# Designing a minibinder against a bacterial cyclase

The site on this bacterial cyclase posed a problem of mixed chemistry. It combined the polar backbone of a strand, a loop of glycine and proline with little side chain to grip, and a helical surface carrying arginines. An 81-residue minibinder had to accommodate hydrogen bonding, nonpolar packing and charge within one footprint.

Target sequence: MTPPLRHGAGGSVVRLMMRHPVADYDAWRRADDALDSERRRMGALSHAVYQSLDDPQDITVEIGFATAHAARAFAGSPHLRERMAAAGVAGPPEIWLVTER

Starting binder sequence: MIKFGSEENLKNFIEIARDTYEALENGELNDIELAIKSLEYFIESYEFFVKKGKASKENLKKFAEWIIKLAEEILEKIEEQ

Structure prediction before any mutation:
């Protein structure tokens, strides 16, 4: 039997996973933290940052959304471009969408 | 390990570009300046996928087609102002 609850009123949270290097973690993290209000305005329900144990510059970010549509809208927004610039990366992050089972 | 410029990531960006076009078309996205900035972002992403050389021509074409549709929709919205 699957668990009955995940988040909120019984809907499963969609998690946008983004992976990219960062050149200066402390500078990037300050910029990323400063965007918290904007990502919540765009529908973010949660935010977590993961750092590779093997490579401190290899960052994965998890952002929860109510729907895949909201997650993709965030991923296509210019705010993501600003975030990548703060990471010192000239390309898009690797992205994928997941949900907890 | 997922590598930058993967075919799988390009497929995700195709869907993101389509969703952005649809949002502008249906009025969910109504800020033309933001739409122009998203278009710029998608063009830069397209260049990145080409440079990495790992993406199929089929999917690069699909991504370009949505980028073109987004640009055309931006023009239509500008003409409506």
């Amino acid at each position: 039997m699957t668990p009955p609850l995940r988040h909120g009123a019984g809907g499963s949270v969609v998690r946008l996973m983004m992976r990219h290097p960062v050149a200066d973690y402390d500078a990037w993290r300050r910029a990323d933290d400063a965007l918290d209000s904007e990502r919540r305005r765009m529908g973010a329900l949660s935010h977590a940052v993961y750092q590779s144990l093997d490579d401190p510059q290899d960052i994965t970010v998890e952002i929860g959304f109510a729907t895949a549509h909201a997650a993709r809208a965030f991923a296509g927004s210019p705010h993501l471009r600003e975030r990548m610039a703060a990471a010192g990366v000239a390309g898009p992050p690797e992205i994928w969408l997941v949900t907890e089972r | 390990m997922i590598k930058f410029g993967s075919e799988e990531n390009l497929k995700n960006f195709i869907e993101i570009a389509r969703d952005t076009y649809e949002a502008l078309e249906n009025g969910e996205l109504n800020d033309i300046e933001l739409a122009i900035k998203s278009l710029e972002y998608f063009i830069e992403s397209y260049e990145f996928f080409v440079k990495k050389g790992k993406a199929s021509k089929e999917n690069l074409k699909k991504f370009a087609e949505w980028i073109i549709k987004l640009a055309e929709e931006i023009l239509e919205k500008i003409e409506e102002q």

All structures here were modeled, and the effects on binding are estimates that have not been tested by experiment. Each variant was built on, and compared with, the best design so far, called the template. Substitutions were always in the binder.

## The strand edge and the second binder helix

The first variant had serine in place of Asn9 and phenylalanine in place of Tyr21, and its predicted binding was stronger. Asn9, in the binder's first helix, had hydrogen-bonded to the backbone of target Pro93 and Ile95. Serine kept the Ile95 bond and the packing against target Glu94. Binder position 21 made no steady contact either way, and binder Tyr41 lost a hydrogen bond to the backbone of target Ala75. The contacts did not explain the gain, but both substitutions entered the template.

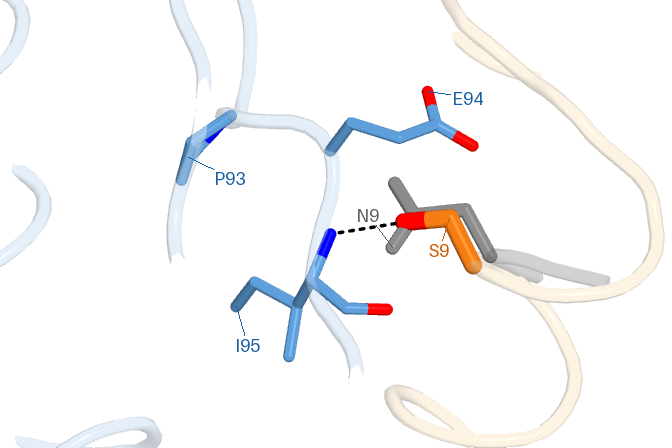
Serine in place of Asn9 beside target Pro93, Glu94 and Ile95, with the old side chain gray, the new one orange and target residues blue. In every panel, a dashed line is a polar contact in that particular model; only those that persist from model to model count as bonds in the text.

With leucine in place of Ile2 and isoleucine in place of Phe48, predicted binding was much weaker. Ile2, in the binder's N-terminal loop, had rested on target Arg19 and Asp58, while Phe48, in the second helix, had covered target Gly91 and Pro92. The variant could not be placed confidently. A flat ring may suit that glycine–proline surface better than a branched chain does.

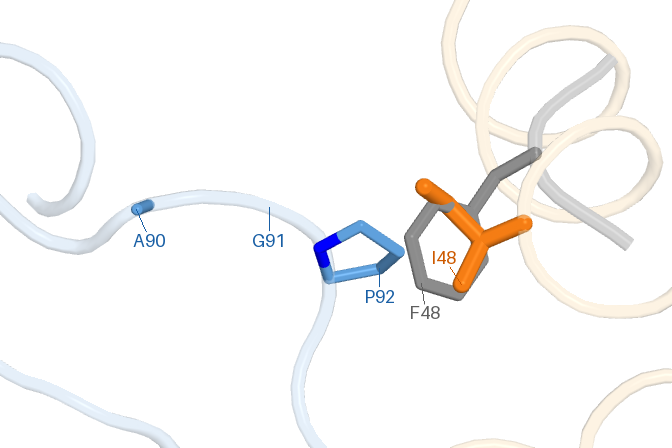
Isoleucine in place of Phe48, with target Ala90, Gly91 and Pro92.

Arginine in place of Tyr41, together with valine in place of Ser45, made predicted binding far weaker. Tyr41 had lain against target Leu80 and Arg81, and Ser45 against target Pro92. No reliable pose emerged, possibly because a positive charge had replaced a ring next to a target arginine.

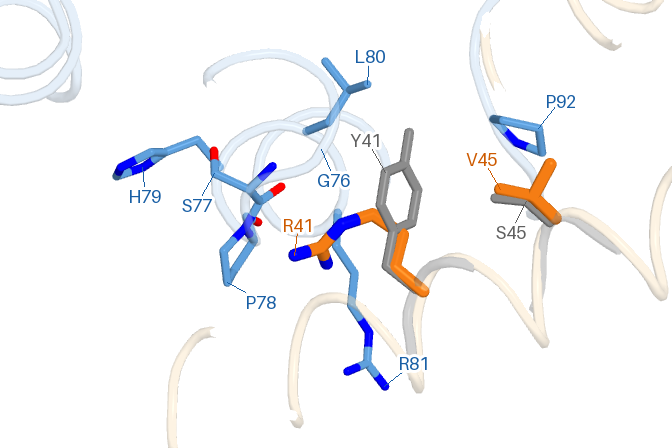
Arginine in place of Tyr41 and valine in place of Ser45, overlaid on the template's pose near target Leu80, Arg81 and Pro92.

A variant with glycine in place of Arg18 and arginine in place of Glu44 also had much weaker predicted binding. Removing Arg18 took away a like charge near target Arg72, but glycine tends to destabilize helices. Reversing the charge of Glu44 ruled out its salt bridge with target Arg81. Either might explain why the binding mode became uncertain.

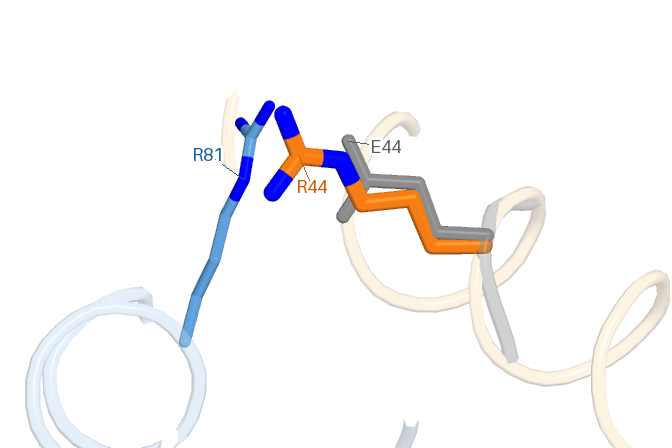
Arginine in place of Glu44, overlaid on the template's pose beside target Arg81.

Predicted binding was far weaker with tyrosine in place of Glu40 and glycine in place of Phe48. These removed the other acid paired with target Arg81 and the ring over target Gly91 and Pro92. The model found no convincing arrangement, so the two costs could not be separated.

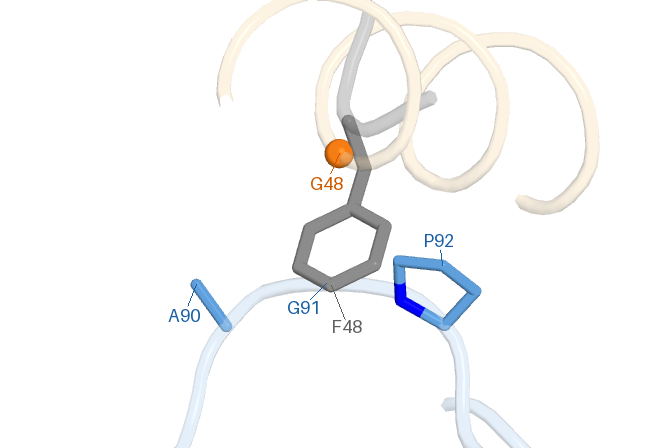
Glycine in place of Phe48, with target Ala90, Gly91 and Pro92.

Tyrosine in place of Ser9 and tryptophan in place of Asn12 gave much weaker predicted binding. Both original side chains had hydrogen-bonded to the backbone of target Ile95. No dependable pose remained, perhaps because large rings could not fit where short polar groups had approached the strand.

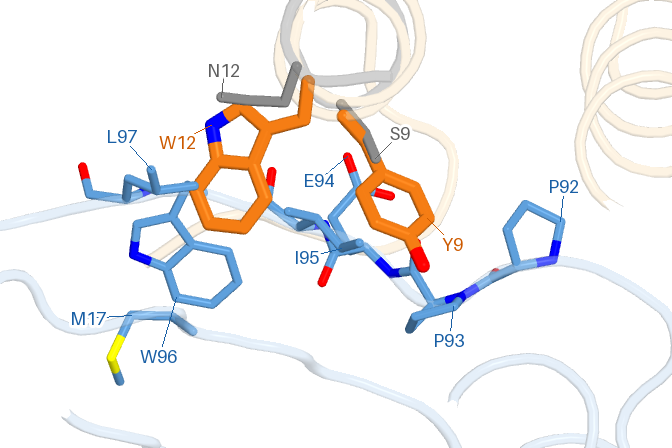
Tyrosine in place of Ser9 and tryptophan in place of Asn12, overlaid on the template's pose along target Pro93 to Trp96.

The variant carrying aspartate in place of Ile2 and methionine in place of Phe48 was predicted to bind far more weakly. Aspartate put an acid where isoleucine had touched target Asp58, and methionine offered a flexible chain instead of a ring at target Pro92. Both were plausible liabilities, though the pose was too uncertain to tell.

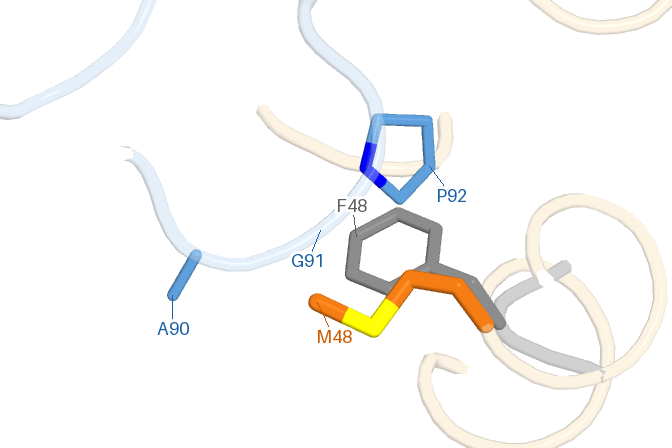
Methionine in place of Phe48, with target Ala90, Gly91 and Pro92.

With phenylalanine in place of Leu34 and alanine in place of Glu44, predicted binding was weaker. Phenylalanine kept leucine's contact with target Pro78 and also reached Ser77. Alanine, however, only grazed target Arg81. The lost salt bridge may have outweighed the added packing.

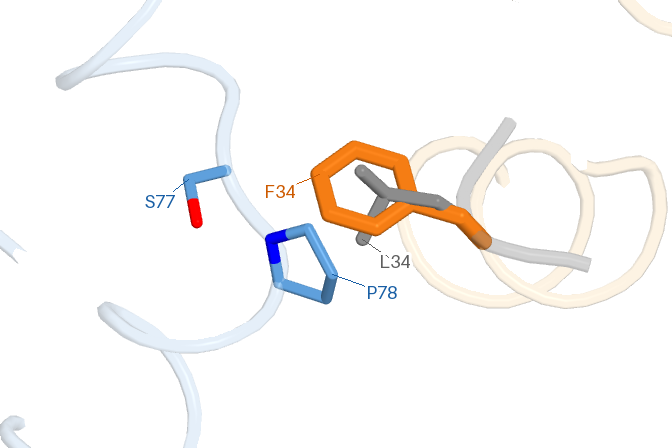
Phenylalanine in place of Leu34, with target Ser77 and Pro78.

## The N-terminal loop and the target's helical face

Leucine in place of Phe4 and lysine in place of Glu25 made predicted binding much stronger. Phe4 had touched target His20 and Pro21, whereas leucine touched only Pro21. Nearby, binder Ser6 gained a backbone hydrogen bond to target Glu94, and Ser9 gained a bond to the backbone of target Pro93. The smaller side chain may have let the loop settle against the strand. Position 25 made no steady contact, but an indirect contribution could not be excluded. This variant became the template.

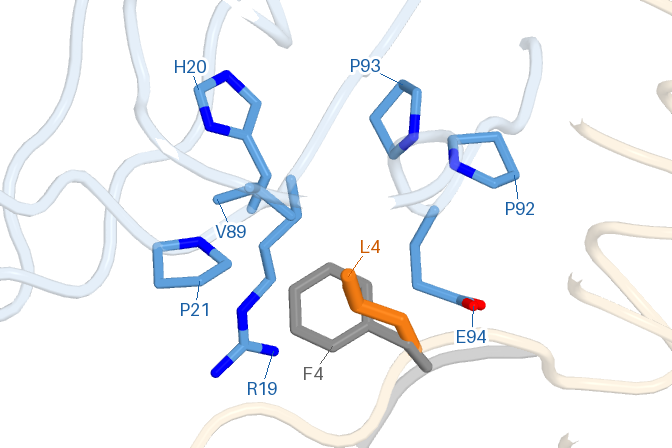
Leucine in place of Phe4, with target His20, Pro21, Pro93 and Glu94.

When phenylalanine stood in place of Ser9 and leucine in place of Arg18, predicted binding was far weaker. Phenylalanine could not reproduce serine's side-chain hydrogen bonding along target Pro93 and Ile95, and no trustworthy pose was found. As with tyrosine, a ring there may have been too bulky. Any benefit from removing the like charge near target Arg72 went unseen.

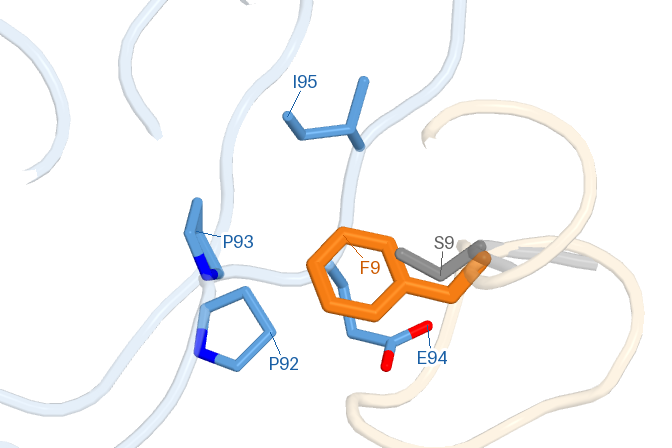
Phenylalanine in place of Ser9, overlaid on the template's pose along target Pro92 to Ile95.

Leucine in place of Ile16, paired with aspartate in place of Glu28, led to much weaker predicted binding. Leucine retained the contacts with target Arg72, Ala75 and Ile95 and added Gly76, while binder Leu4 picked up target Pro93. But the shorter acid in the loop at position 28 hardly reached target His69, which glutamate had hydrogen-bonded, and binder Ser9 lost its bond to target Ile95. The extra packing apparently did not compensate.

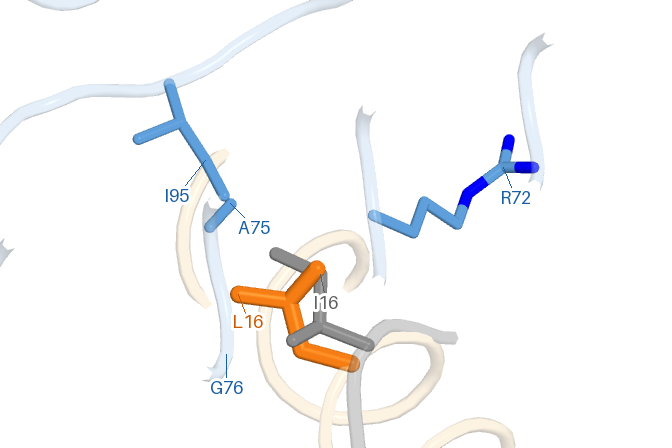
Leucine in place of Ile16, with target Arg72, Ala75, Gly76 and Ile95.

Predicted binding was weaker with glycine in place of Glu15 and phenylalanine in place of Tyr41. Phenylalanine lay against target Leu80 and Arg81 just as tyrosine had. Glycine gave up both the packing and the salt bridge with target Arg72, making it the likelier cause.

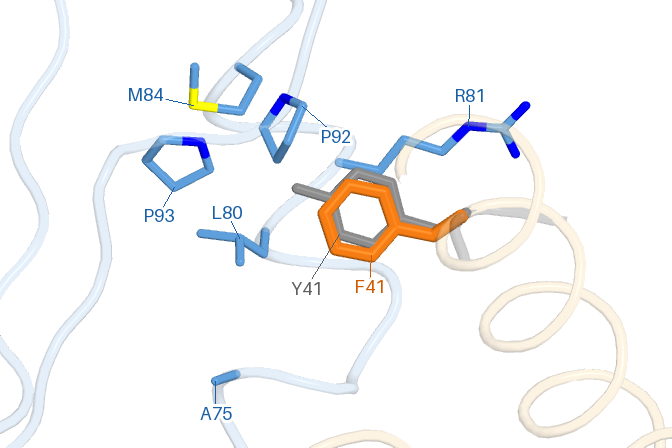
Phenylalanine in place of Tyr41, with target Ala75, Leu80 and Arg81.

A variant with aspartate in place of Ile2 and isoleucine in place of Tyr41 showed far weaker predicted binding. In this template, Ile2 had packed against target His20, Pro21 and Asp58, and Tyr41 against target Leu80 and Arg81. The complex could not be modeled with confidence. Charging the first contact and shortening the second may both have hurt.

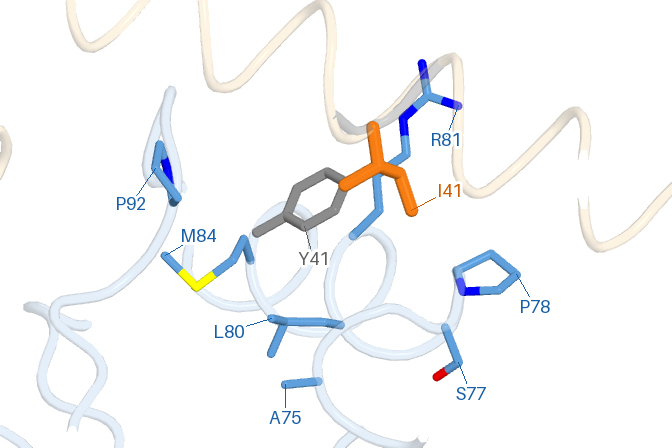
Isoleucine in place of Tyr41, overlaid on the template's pose near target Leu80 and Arg81.

## The proline contacts and their flanks

Isoleucine in place of Ser38 and threonine in place of Ser45 gave stronger predicted binding. Position 38 traded a hydrogen bond to the backbone of target Gly76 for packing against Pro78, and threonine stayed on target Pro92. Binder Tyr41 gained contact with target Gly76. Meanwhile, binder Ser9 lost its bond to target Pro93, and binder Ile16 and Phe49 lost contact with target Ile95 and Pro92, respectively. Added nonpolar surface against the prolines may have more than repaid these losses. Both substitutions were carried into the template.

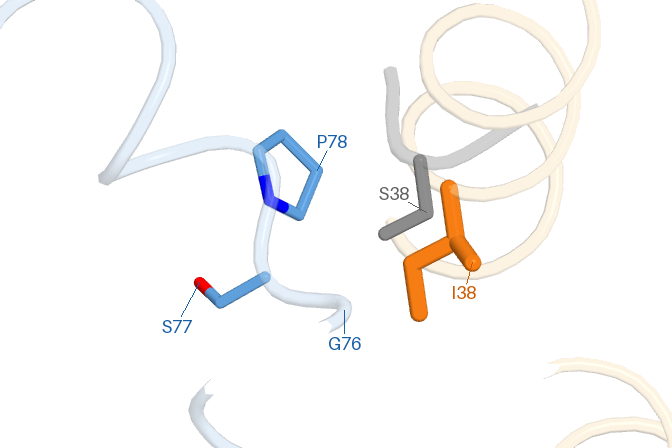
Isoleucine in place of Ser38, with target Gly76, Ser77 and Pro78.

With methionine in place of Ile16 and isoleucine in place of Lys37, predicted binding was much weaker. Ile16 had fitted against target Arg72 and Ala75, and Lys37 had lain along target Pro78. No credible pose survived, suggesting that shape mattered at one or both positions and that hydrophobicity alone was not enough.

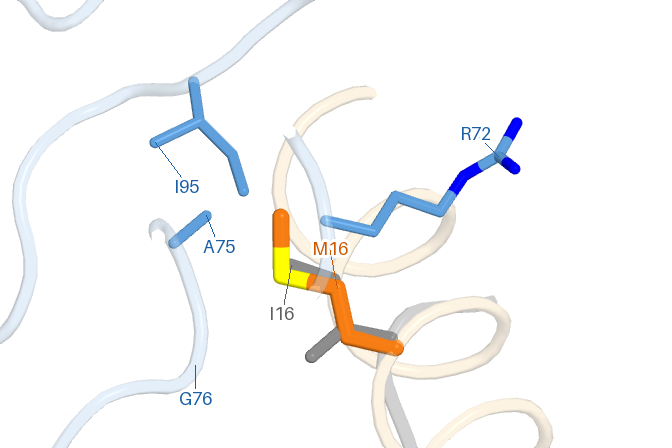
Methionine in place of Ile16, overlaid on the template's pose near target Arg72, Ala75 and Ile95.

Tryptophan in place of Tyr41 and tyrosine in place of Glu44 left predicted binding far weaker. Tyr41 had been sitting on target Gly76, Ser77 and Pro78, with Glu44 paired to target Arg81. The variant's placement was unreliable, perhaps because it enlarged a fitted ring while removing a salt bridge.

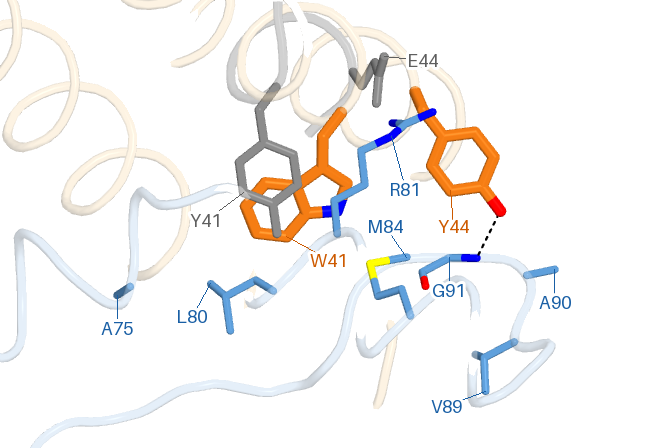
Tryptophan in place of Tyr41 and tyrosine in place of Glu44, with target Ala75, Leu80 and Arg81.

Predicted binding was again much weaker with alanine in place of Ile16 and arginine in place of Glu28. Alanine offered less surface to target Arg72 and Ala75, and arginine could not accept a hydrogen bond from target His69 as glutamate could. With no well-defined pose, these explanations remained inferences.

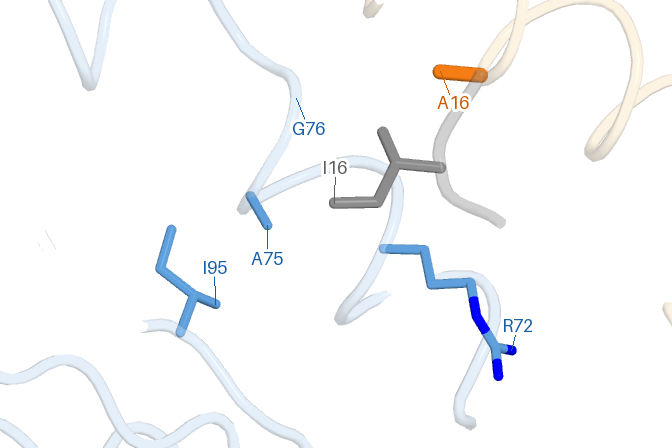
Alanine in place of Ile16, with target Arg72, Ala75 and Ile95.

The variant with tyrosine in place of Ser6 and aspartate in place of Glu40 had far weaker predicted binding. Serine had bonded to target Glu94 through both backbone and side chain, whereas tyrosine merely leaned on it. Binder Ile2 lost target Arg19, His20 and Pro21, although binder Leu4 reached target Trp96 and Tyr41 regained its bond to target Ala75. Glu40 had only brushed target Arg81, and aspartate made no steady contact, so disruption of the loop seemed the likelier cause.

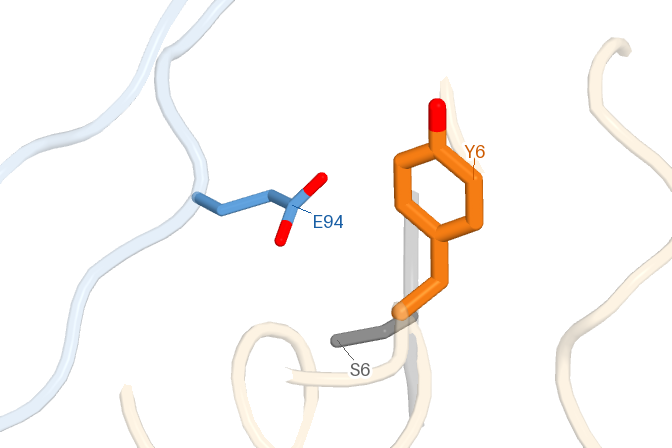
Tyrosine in place of Ser6, beside target Glu94.

Phenylalanine in place of Leu4 and glutamate in place of Lys25 restored two starting residues, and predicted binding was much weaker. Either residue at position 4 packed against target His20 and Pro21, and position 25 still made no steady contact. Binder Ile2 gained target Asp58, but Glu28 lost target His69 and Phe48 lost target Ala90. The result supported the leucine–lysine pair without showing which member mattered or why.

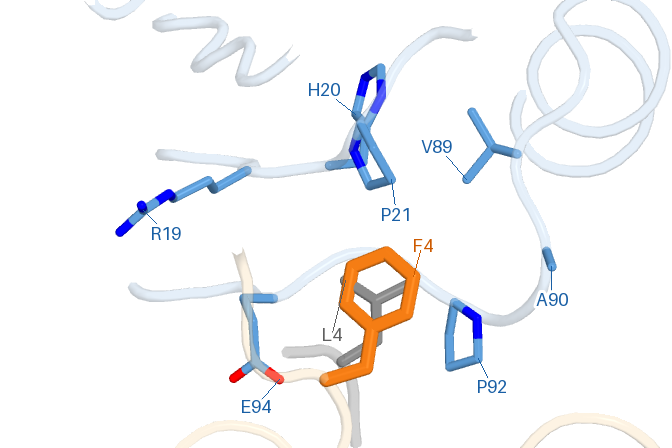
Phenylalanine in place of Leu4, with target His20, Pro21 and Glu94.

## The interface as a whole

The best design was the template carrying Leu4, Ser9, Phe21, Lys25, Ile38 and Thr45. Its predicted binding was much stronger than that of the starting design, and its interface was modeled with confidence.

Final binder sequence: MIKLGSEESLKNFIEIARDTFEALKNGELNDIELAIKILEYFIETYEFFVKKGKASKENLKKFAEWIIKLAEEILEKIEEQ

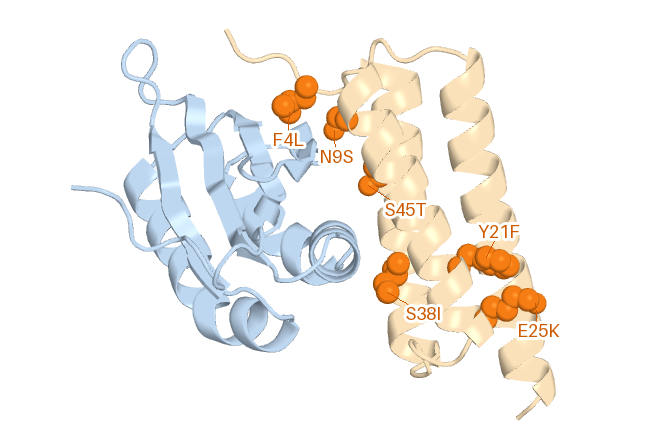
The final complex, with the target pale blue, the binder pale orange and side chains that differ from the start as orange spheres.

Because substitutions came in pairs, preferences at single positions remained tentative. Along the target strand, the predictions favored small polar side chains at binder positions 6, 9 and 12, hydrogen-bonding to target Glu94 and the Ile95 backbone. Variants with aromatic rings at those positions all had much weaker predicted binding. Beside them, binder Ile2 and Leu4 supplied aliphatic packing on target His20 and Pro21, with Leu4 favored in combination with Lys25.

For the nonpolar surfaces, the predictions favored isoleucine at binder position 16 against target Arg72 and Ala75, and Ile38 and Tyr41 around target Pro78. Over target Pro92, they favored binder Thr45 and the ring of Phe48, with Phe13 packing alongside. No variant that replaced binder Ile16, Tyr41 or Phe48 improved predicted binding, even with another hydrophobic residue.

At the charged and polar contacts, the predictions favored acids: binder Glu15 and Asp19 facing target Arg72, Glu44 facing target Arg81, and the full length of Glu28 reaching target His69. They argued against shortening, neutralizing or reversing those glutamates, placing glycine in the binder's helices, and adding bulk where the binder hydrogen-bonded to the strand.